The binder covers a mostly helical surface of a PF01934 family protein from Leptospira, where hydrophobic side chains lie among charged and polar ones.

Target sequence: MFLKRAFVRSIEIIGEASNKLSDTFKKKYPEPEWRKFSATRNHLIHGYFIVDYEIVWDLVNNKIPILEKQIKEILQKEKTLFD

Starting minibinder: EEEEEEEEEEEEEEAGEGGREKIRRLRRLMDRLLDMLDETRDPKERLAIQSELLNALKLEEQISDGKEEGDEEDIKIIIRALRVMREEIRRLRQ

This is the structural model for those sequences.
Amino acid sequence: MFLKRAFVRSIEIIGEASNKLSDTFKKKYPEPEWRKFSATRNHLIHGYFIVDYEIVWDLVNNKIPILEKQIKEILQKEKTLFD
Amino acid sequence: EEEEEEEEEEEEEEAGEGGREKIRRLRRLMDRLLDMLDETRDPKERLAIQSELLNALKLEEQISDGKEEGDEEDIKIIIRALRVMREEIRRLRQ
């Protein structure tokens, strides 16, 4: 129960940060599903205050590991830019 | 007798530095929270630590939003949130 809430909060934060990334940056690194993650909060909530934890679990198992790998690759490529 | 005004005013001048100083303090807090998460086994305590981490990440995002260089900060926010999820996935596999 409480572990699922931490996943939902993490996904929300990822979505908001993905939305704030510049269009130039997202065009430079188009492999991550930036738009899908920025919209994820709207897909997780059914009606008022109802979170679909089955969708949360699917994201955690199937999409989050891919995103993590993609972000790590981006960080390595941007090392000299972010220094 | 100007007791202590000079010293306190000098310390407050650095507080006007803005978002970079606040972000640095938040990052130190988040590093400590990540260490606590690695050491904590109780699920309720882990959730509380994760909640504090996510609140700190949200605040870091808000501070950086008003400045350029937002892409680097936004990417770092994402990877920290992914680390929180990864730690919980790892514990579920135990």

All structures and binding outcomes here are computed, with no experiment behind them. Each step makes replacements in the reference, the best binder so far.

## Step 1

Would you estimate that S51G improves, impairs or maintains binding?

It likely maintains it. Glycine removes a small polar side chain from the binder's second helix, but neither version settles into a reliable pose, so there are no contacts to compare.

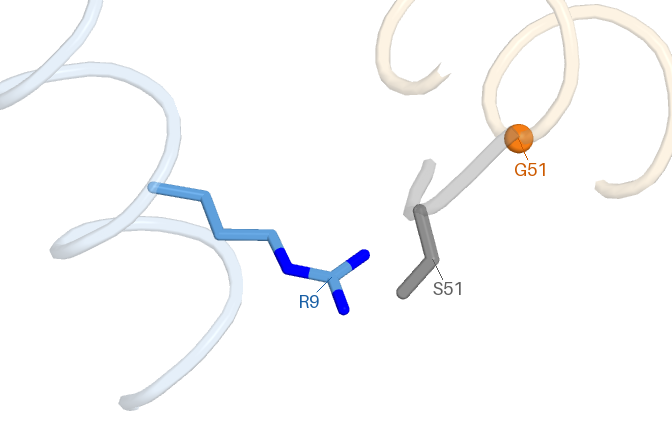
S51G near target R9, with the old side chain gray, the new residue orange and the target blue. The close-ups each come from a single predicted structure, whose polar contacts are dashed; the text follows the consensus of the predictions, so the two can differ.

## Step 2

How would you describe the impact of L54F/I79V/E88R on binding?

Negligible, most likely. Resizing two hydrophobic side chains and reversing a charge leaves the binder's placement uncertain.

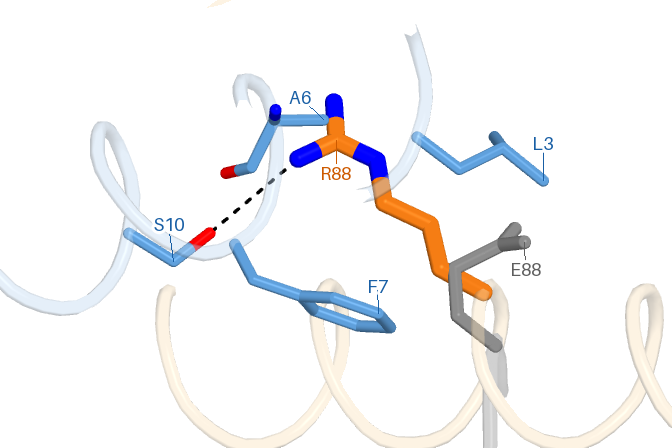
E88R with target L3, A6, F7 and S10.

## Step 3

If S51Q/L54I/I89V were the only difference from the reference, would binding stay the same?

Yes, roughly, according to the prediction. There is still no dependable pose, so this says little about what these positions prefer.

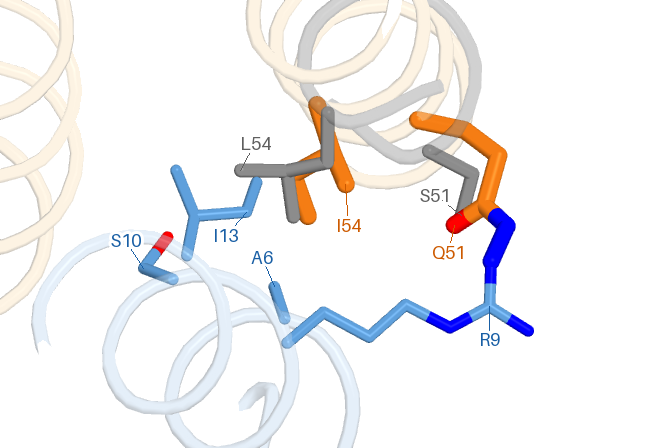
L54I and S51Q with target A6, R9, S10 and I13.

## Step 4

Could you tell me whether E61Q makes this a weaker binder?

It is predicted to be stronger, in fact, and becomes the reference. A defined pose appears: Q61, on the second helix, rests against target I13 and E16, hydrogen-bonds to the I13 backbone and makes a backbone hydrogen bond with target K20. The neutral amide plausibly avoids repulsion from E16 and can donate a hydrogen bond, which charged glutamate cannot.

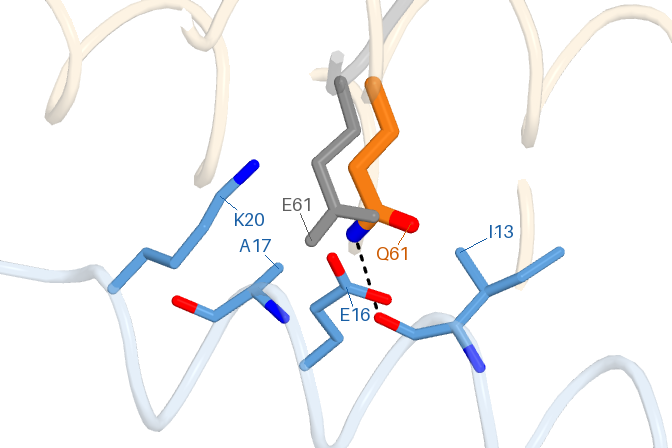
E61Q with target I13, E16, A17 and K20.

## Step 5

Does E72L weaken or strengthen association with the target?

Neither, in the model. This third-helix position trades contact with target F82 for target E78, whose charge offers leucine little. The reference keeps E72.

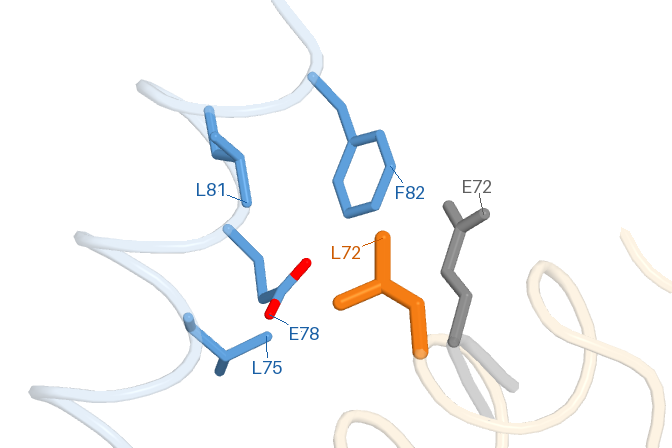
E72L with target L75, E78 and F82.

## Step 6

Is binding lower or higher after L54V?

Lower, by prediction. Binder L54 lies across target A6, R9, S10 and I13, while the shorter valine reaches only R9 and I13. Binder Q61 also loses its bond with target K20. Leucine's reach appears to matter.

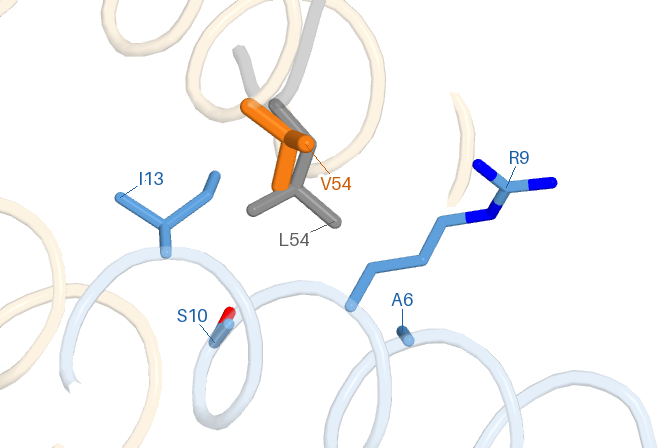
L54V with target A6, R9, S10 and I13.

## Step 7

Do you expect E72F/I75L/I79M/I89V to improve, impair or maintain binding?

It likely maintains it. On the binder, F72 moves from target F82 to L75 and E78, leucine at 75 adds target W34 and I74, and M79 trades target L75 for E68. V89 retains target F7 and V60. The extra packing brings no clear gain, and the reference stands.

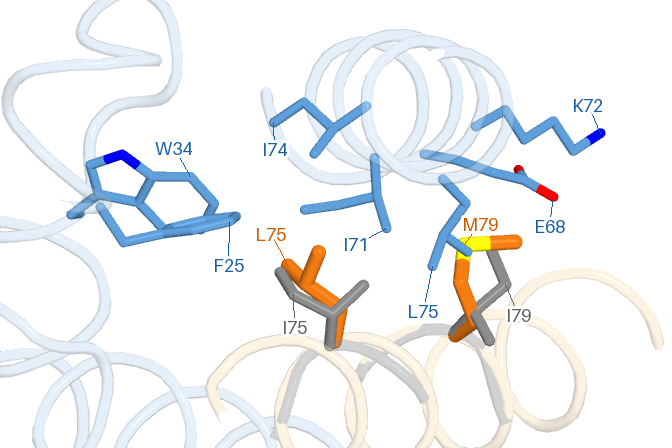
I75L and I79M with target F25, W34, E68, I71, I74 and L75.

## Step 8

What impact does Q50I/D74R/I78M/I79M have on binding?

Positive, most likely, and all four replacements enter the reference. M78 keeps target I14, A17 and I71 and adds W34, while M79 adds target E68. Flexible methionines may fit this largely hydrophobic stretch better than branched isoleucines, though no replacement is tested alone. R74 gives up target A17, I50 only grazes target A6, and binder Q61 loses its bond with target K20.

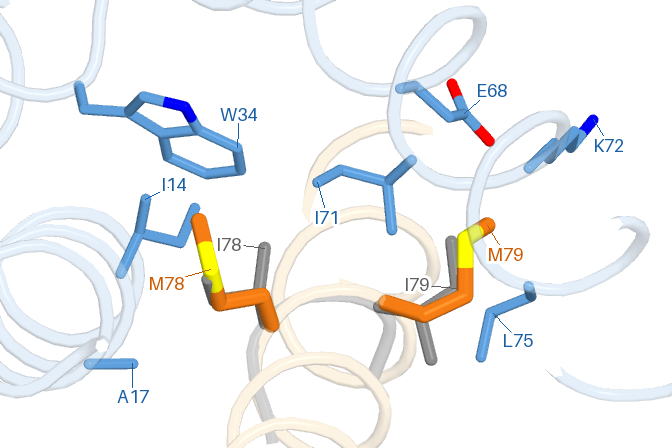
I78M and I79M with target I14, A17, W34, E68, I71 and L75.

## Step 9

With Q61A as the only difference, would binding remain the same?

No, it is expected to decrease. Alanine loses glutamine's packing on target I13 and E16 and its hydrogen bond to the I13 backbone. Being uncharged is apparently not enough here: the side chain must also reach the target.

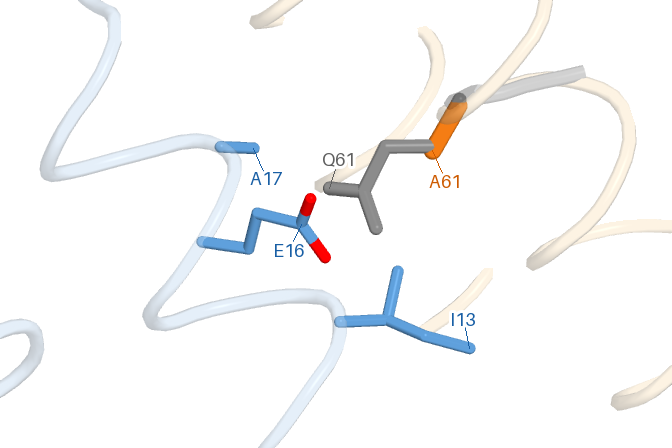
Q61A with target I13, E16 and A17.

## Step 10

Might S51D/M78Y/A81V make this a weaker binder?

Yes, a much weaker one is predicted, with no reliable pose left. In the reference, S51 hydrogen-bonds to target R9, M78 nestles among target I14, A17, W34 and I71, and A81 sits against target I13 and I14. Larger side chains at 78 and 81 may crowd the interface, but the three effects cannot be separated.

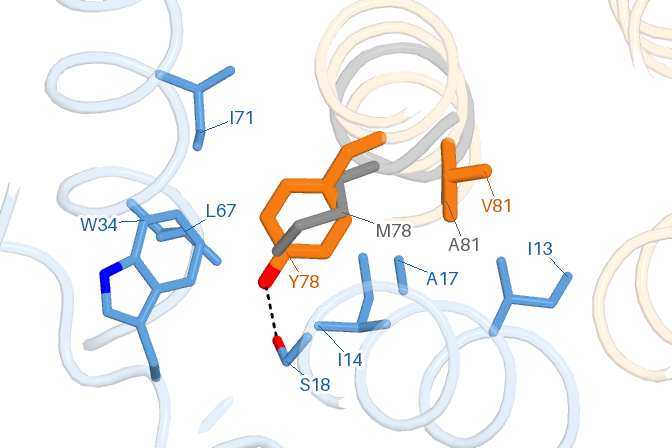
M78Y and A81V with target I13, I14, A17, W34 and I71.

## Step 11

Does the L54W/E72M/I75V variant weaken or strengthen the association?

The model says it weakens it. The smaller V75 loses target L21 and W34, and W54 loses target S10. M72 leaves target F82 for F25, I74, L75 and E78, which seemingly fails to compensate.

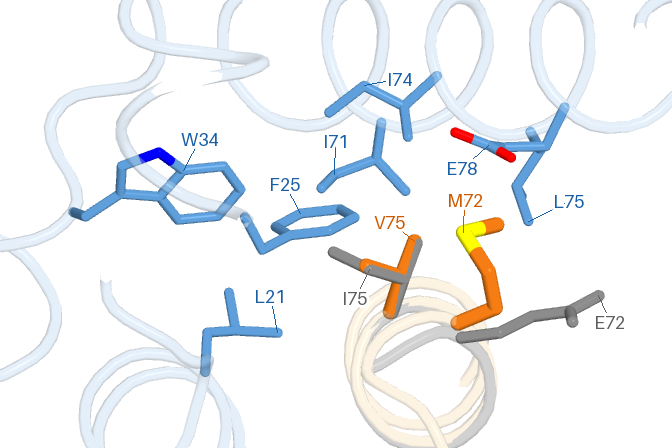
I75V and E72M with target L21, F25, W34, I74, L75 and E78.

## Step 12

Is binding lower or higher with I50V/L54I/Q61Y/K76P?

Far lower, as computed. I54 retains only target R9. Y61 leaves target I13 for A17 and K20, and hydrogen-bonds to the target E16 backbone instead. V50 and P76 hardly meet the target, but proline may distort the third helix, where binder I75 loses target W34 and M78 loses target I14. Any of these may contribute.

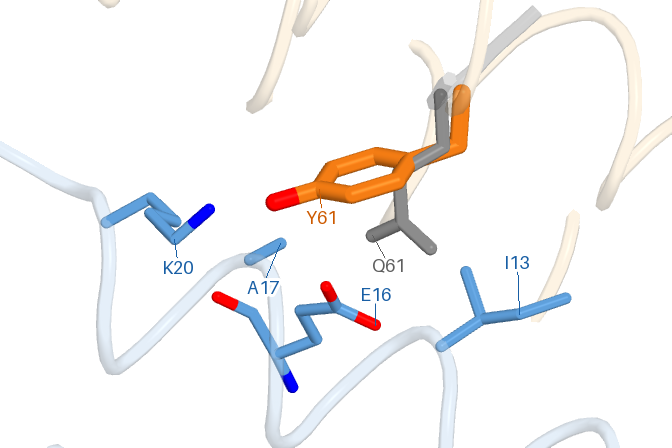
Q61Y with target I13, E16, A17 and K20.

## Step 13

Would you estimate that D71E/E72Y/K76Y/L92K improves, impairs or maintains binding?

It likely impairs it. The pose shifts, and the longer E71 loses aspartate's hydrogen bonds to the side chain and backbone of target S22. Charged K92 abandons target L3 and F7, which leucine covered. Both tyrosines find new packing around target L75, apparently too little to offset the losses.

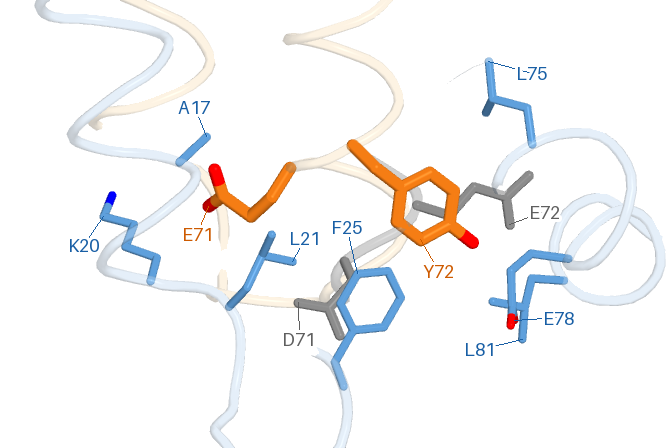
D71E and E72Y with target K20, L21, F25, L75 and E78, the old binder laid onto the new pose.

## Step 14

How would you describe the effect of L82M on binding?

Negligible, most likely. Methionine loses target I71 but keeps I14, I64, L67 and E68, so either hydrophobic side chain seems to serve. The reference keeps leucine.

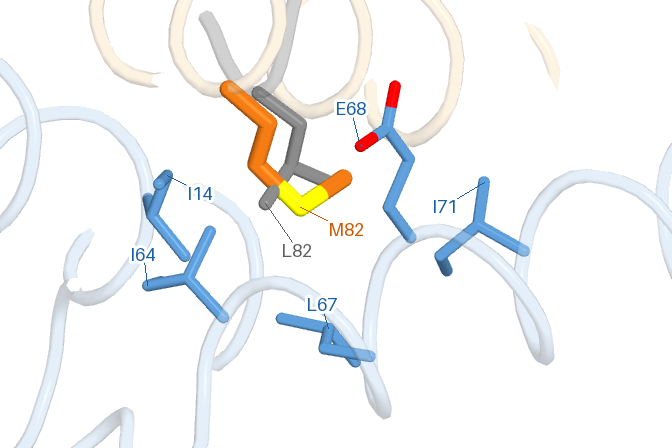
L82M with target I14, I64, L67, E68 and I71.

## Step 15

If only L54E/I75W/I89Y changed, would binding hold steady?

No, it is predicted to fall sharply, and the binder's placement becomes uncertain. Glutamate puts a charge where leucine packed on target A6, R9 and S10. The aromatic rings may be too bulky for the sites isoleucine filled, beside target F25 and W34 for position 75 and target F7 and V60 for 89. No single cause is isolated.

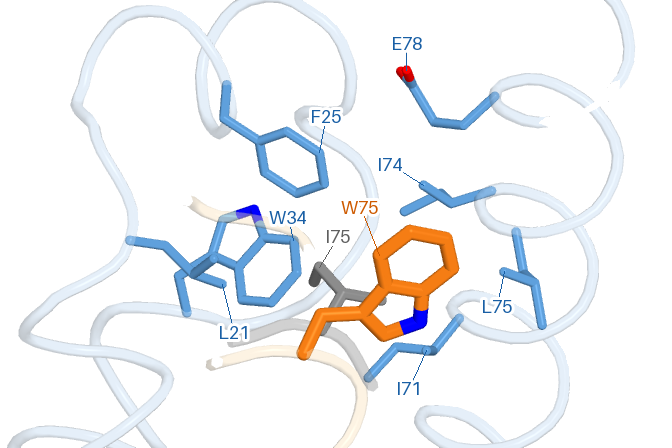
I75W with target L21, F25, W34, I71 and L75.

## Step 16

Can you tell me whether M79Q makes this a weaker binder?

Not weaker, just about equivalent in the model, so M79 stays. Glutamine keeps target I71 and L75 but loses E68 and K72. Binder Q61 loses its hold on target I13, while L54 gains contact there and binder D65 no longer sits close to the like charge of target E16. These changes may cancel.

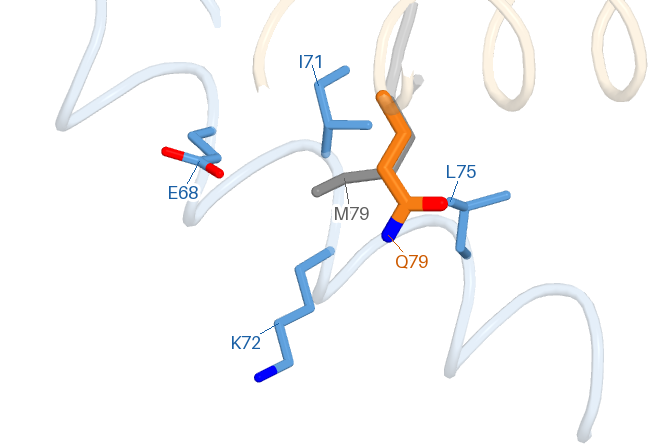
M79Q with target E68, I71, K72 and L75.

## Step 17

Does E4Q/M85L/R91L weaken or strengthen the association?

It is predicted to strengthen it greatly, and becomes the reference. L85 trades target I11 for V60 while keeping F7, S10 and I64. L91 packs on target L3, where arginine made no lasting contact, and binder L47 gains target M1. Q4 stays off the interface. Better hydrophobic coverage near the target's N-terminus is a plausible cause, though the credit cannot be divided.

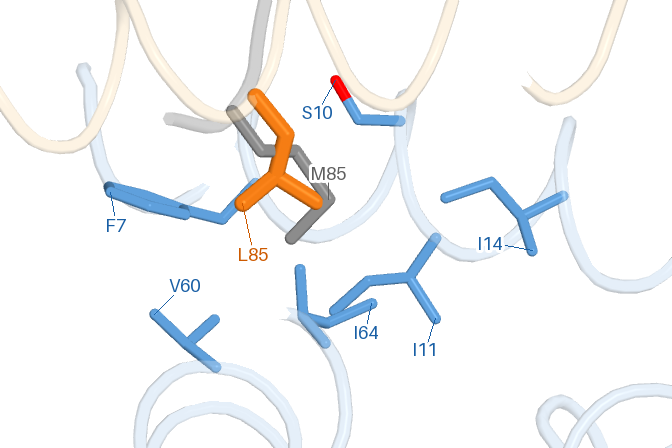
M85L with target F7, S10, I11, V60 and I64.

## What the target wants

The best design overall carries E4Q/Q50I/E61Q/D74R/I78M/I79M/M85L/R91L. It has a confident modelled interface and far better predicted binding than the start.

Final minibinder: EEEQEEEEEEEEEEAGEGGREKIRRLRRLMDRLLDMLDETRDPKERLAIISELLNALKLEQQISDGKEEGDEERIKIMMRALRVLREEIRLLRQ

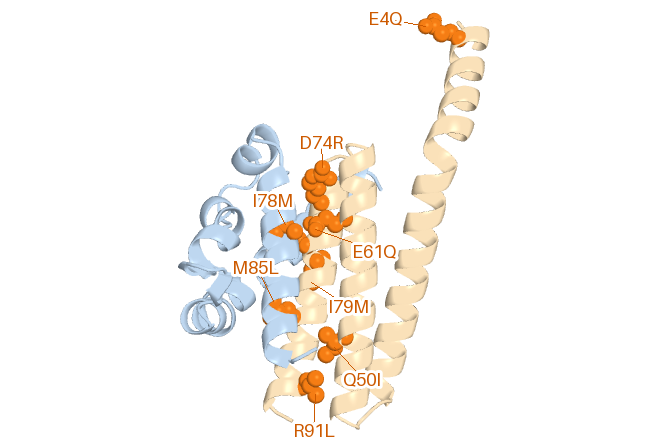
The final complex, target pale blue and binder pale orange, with side chains that differ from the start as orange spheres.

The predictions favor medium-sized hydrophobic side chains along the binder's third helix. I75, M78 and L82 cover the patch around target W34, L67 and I71, while L85, I89, L91 and L92 cover target L3, F7, V60 and I64. Small A81 fits against target I13 and I14. Positions 72 and 79 appear more tolerant.

On the second helix, they favor leucine at 54 and a long, neutral glutamine at 61 beside target I13 and E16. Other polar anchors in the model are binder D71 with target S22, N55 with target R9, E88 with target F7 and S10, and R86 with target E68.

The predictions argue most directly against shortening 54 or 61, or placing an acid at 61. From combined replacements, they also caution against aromatic bulk at 75, 78 or 89, charge at 54 or 92, and proline within the third helix.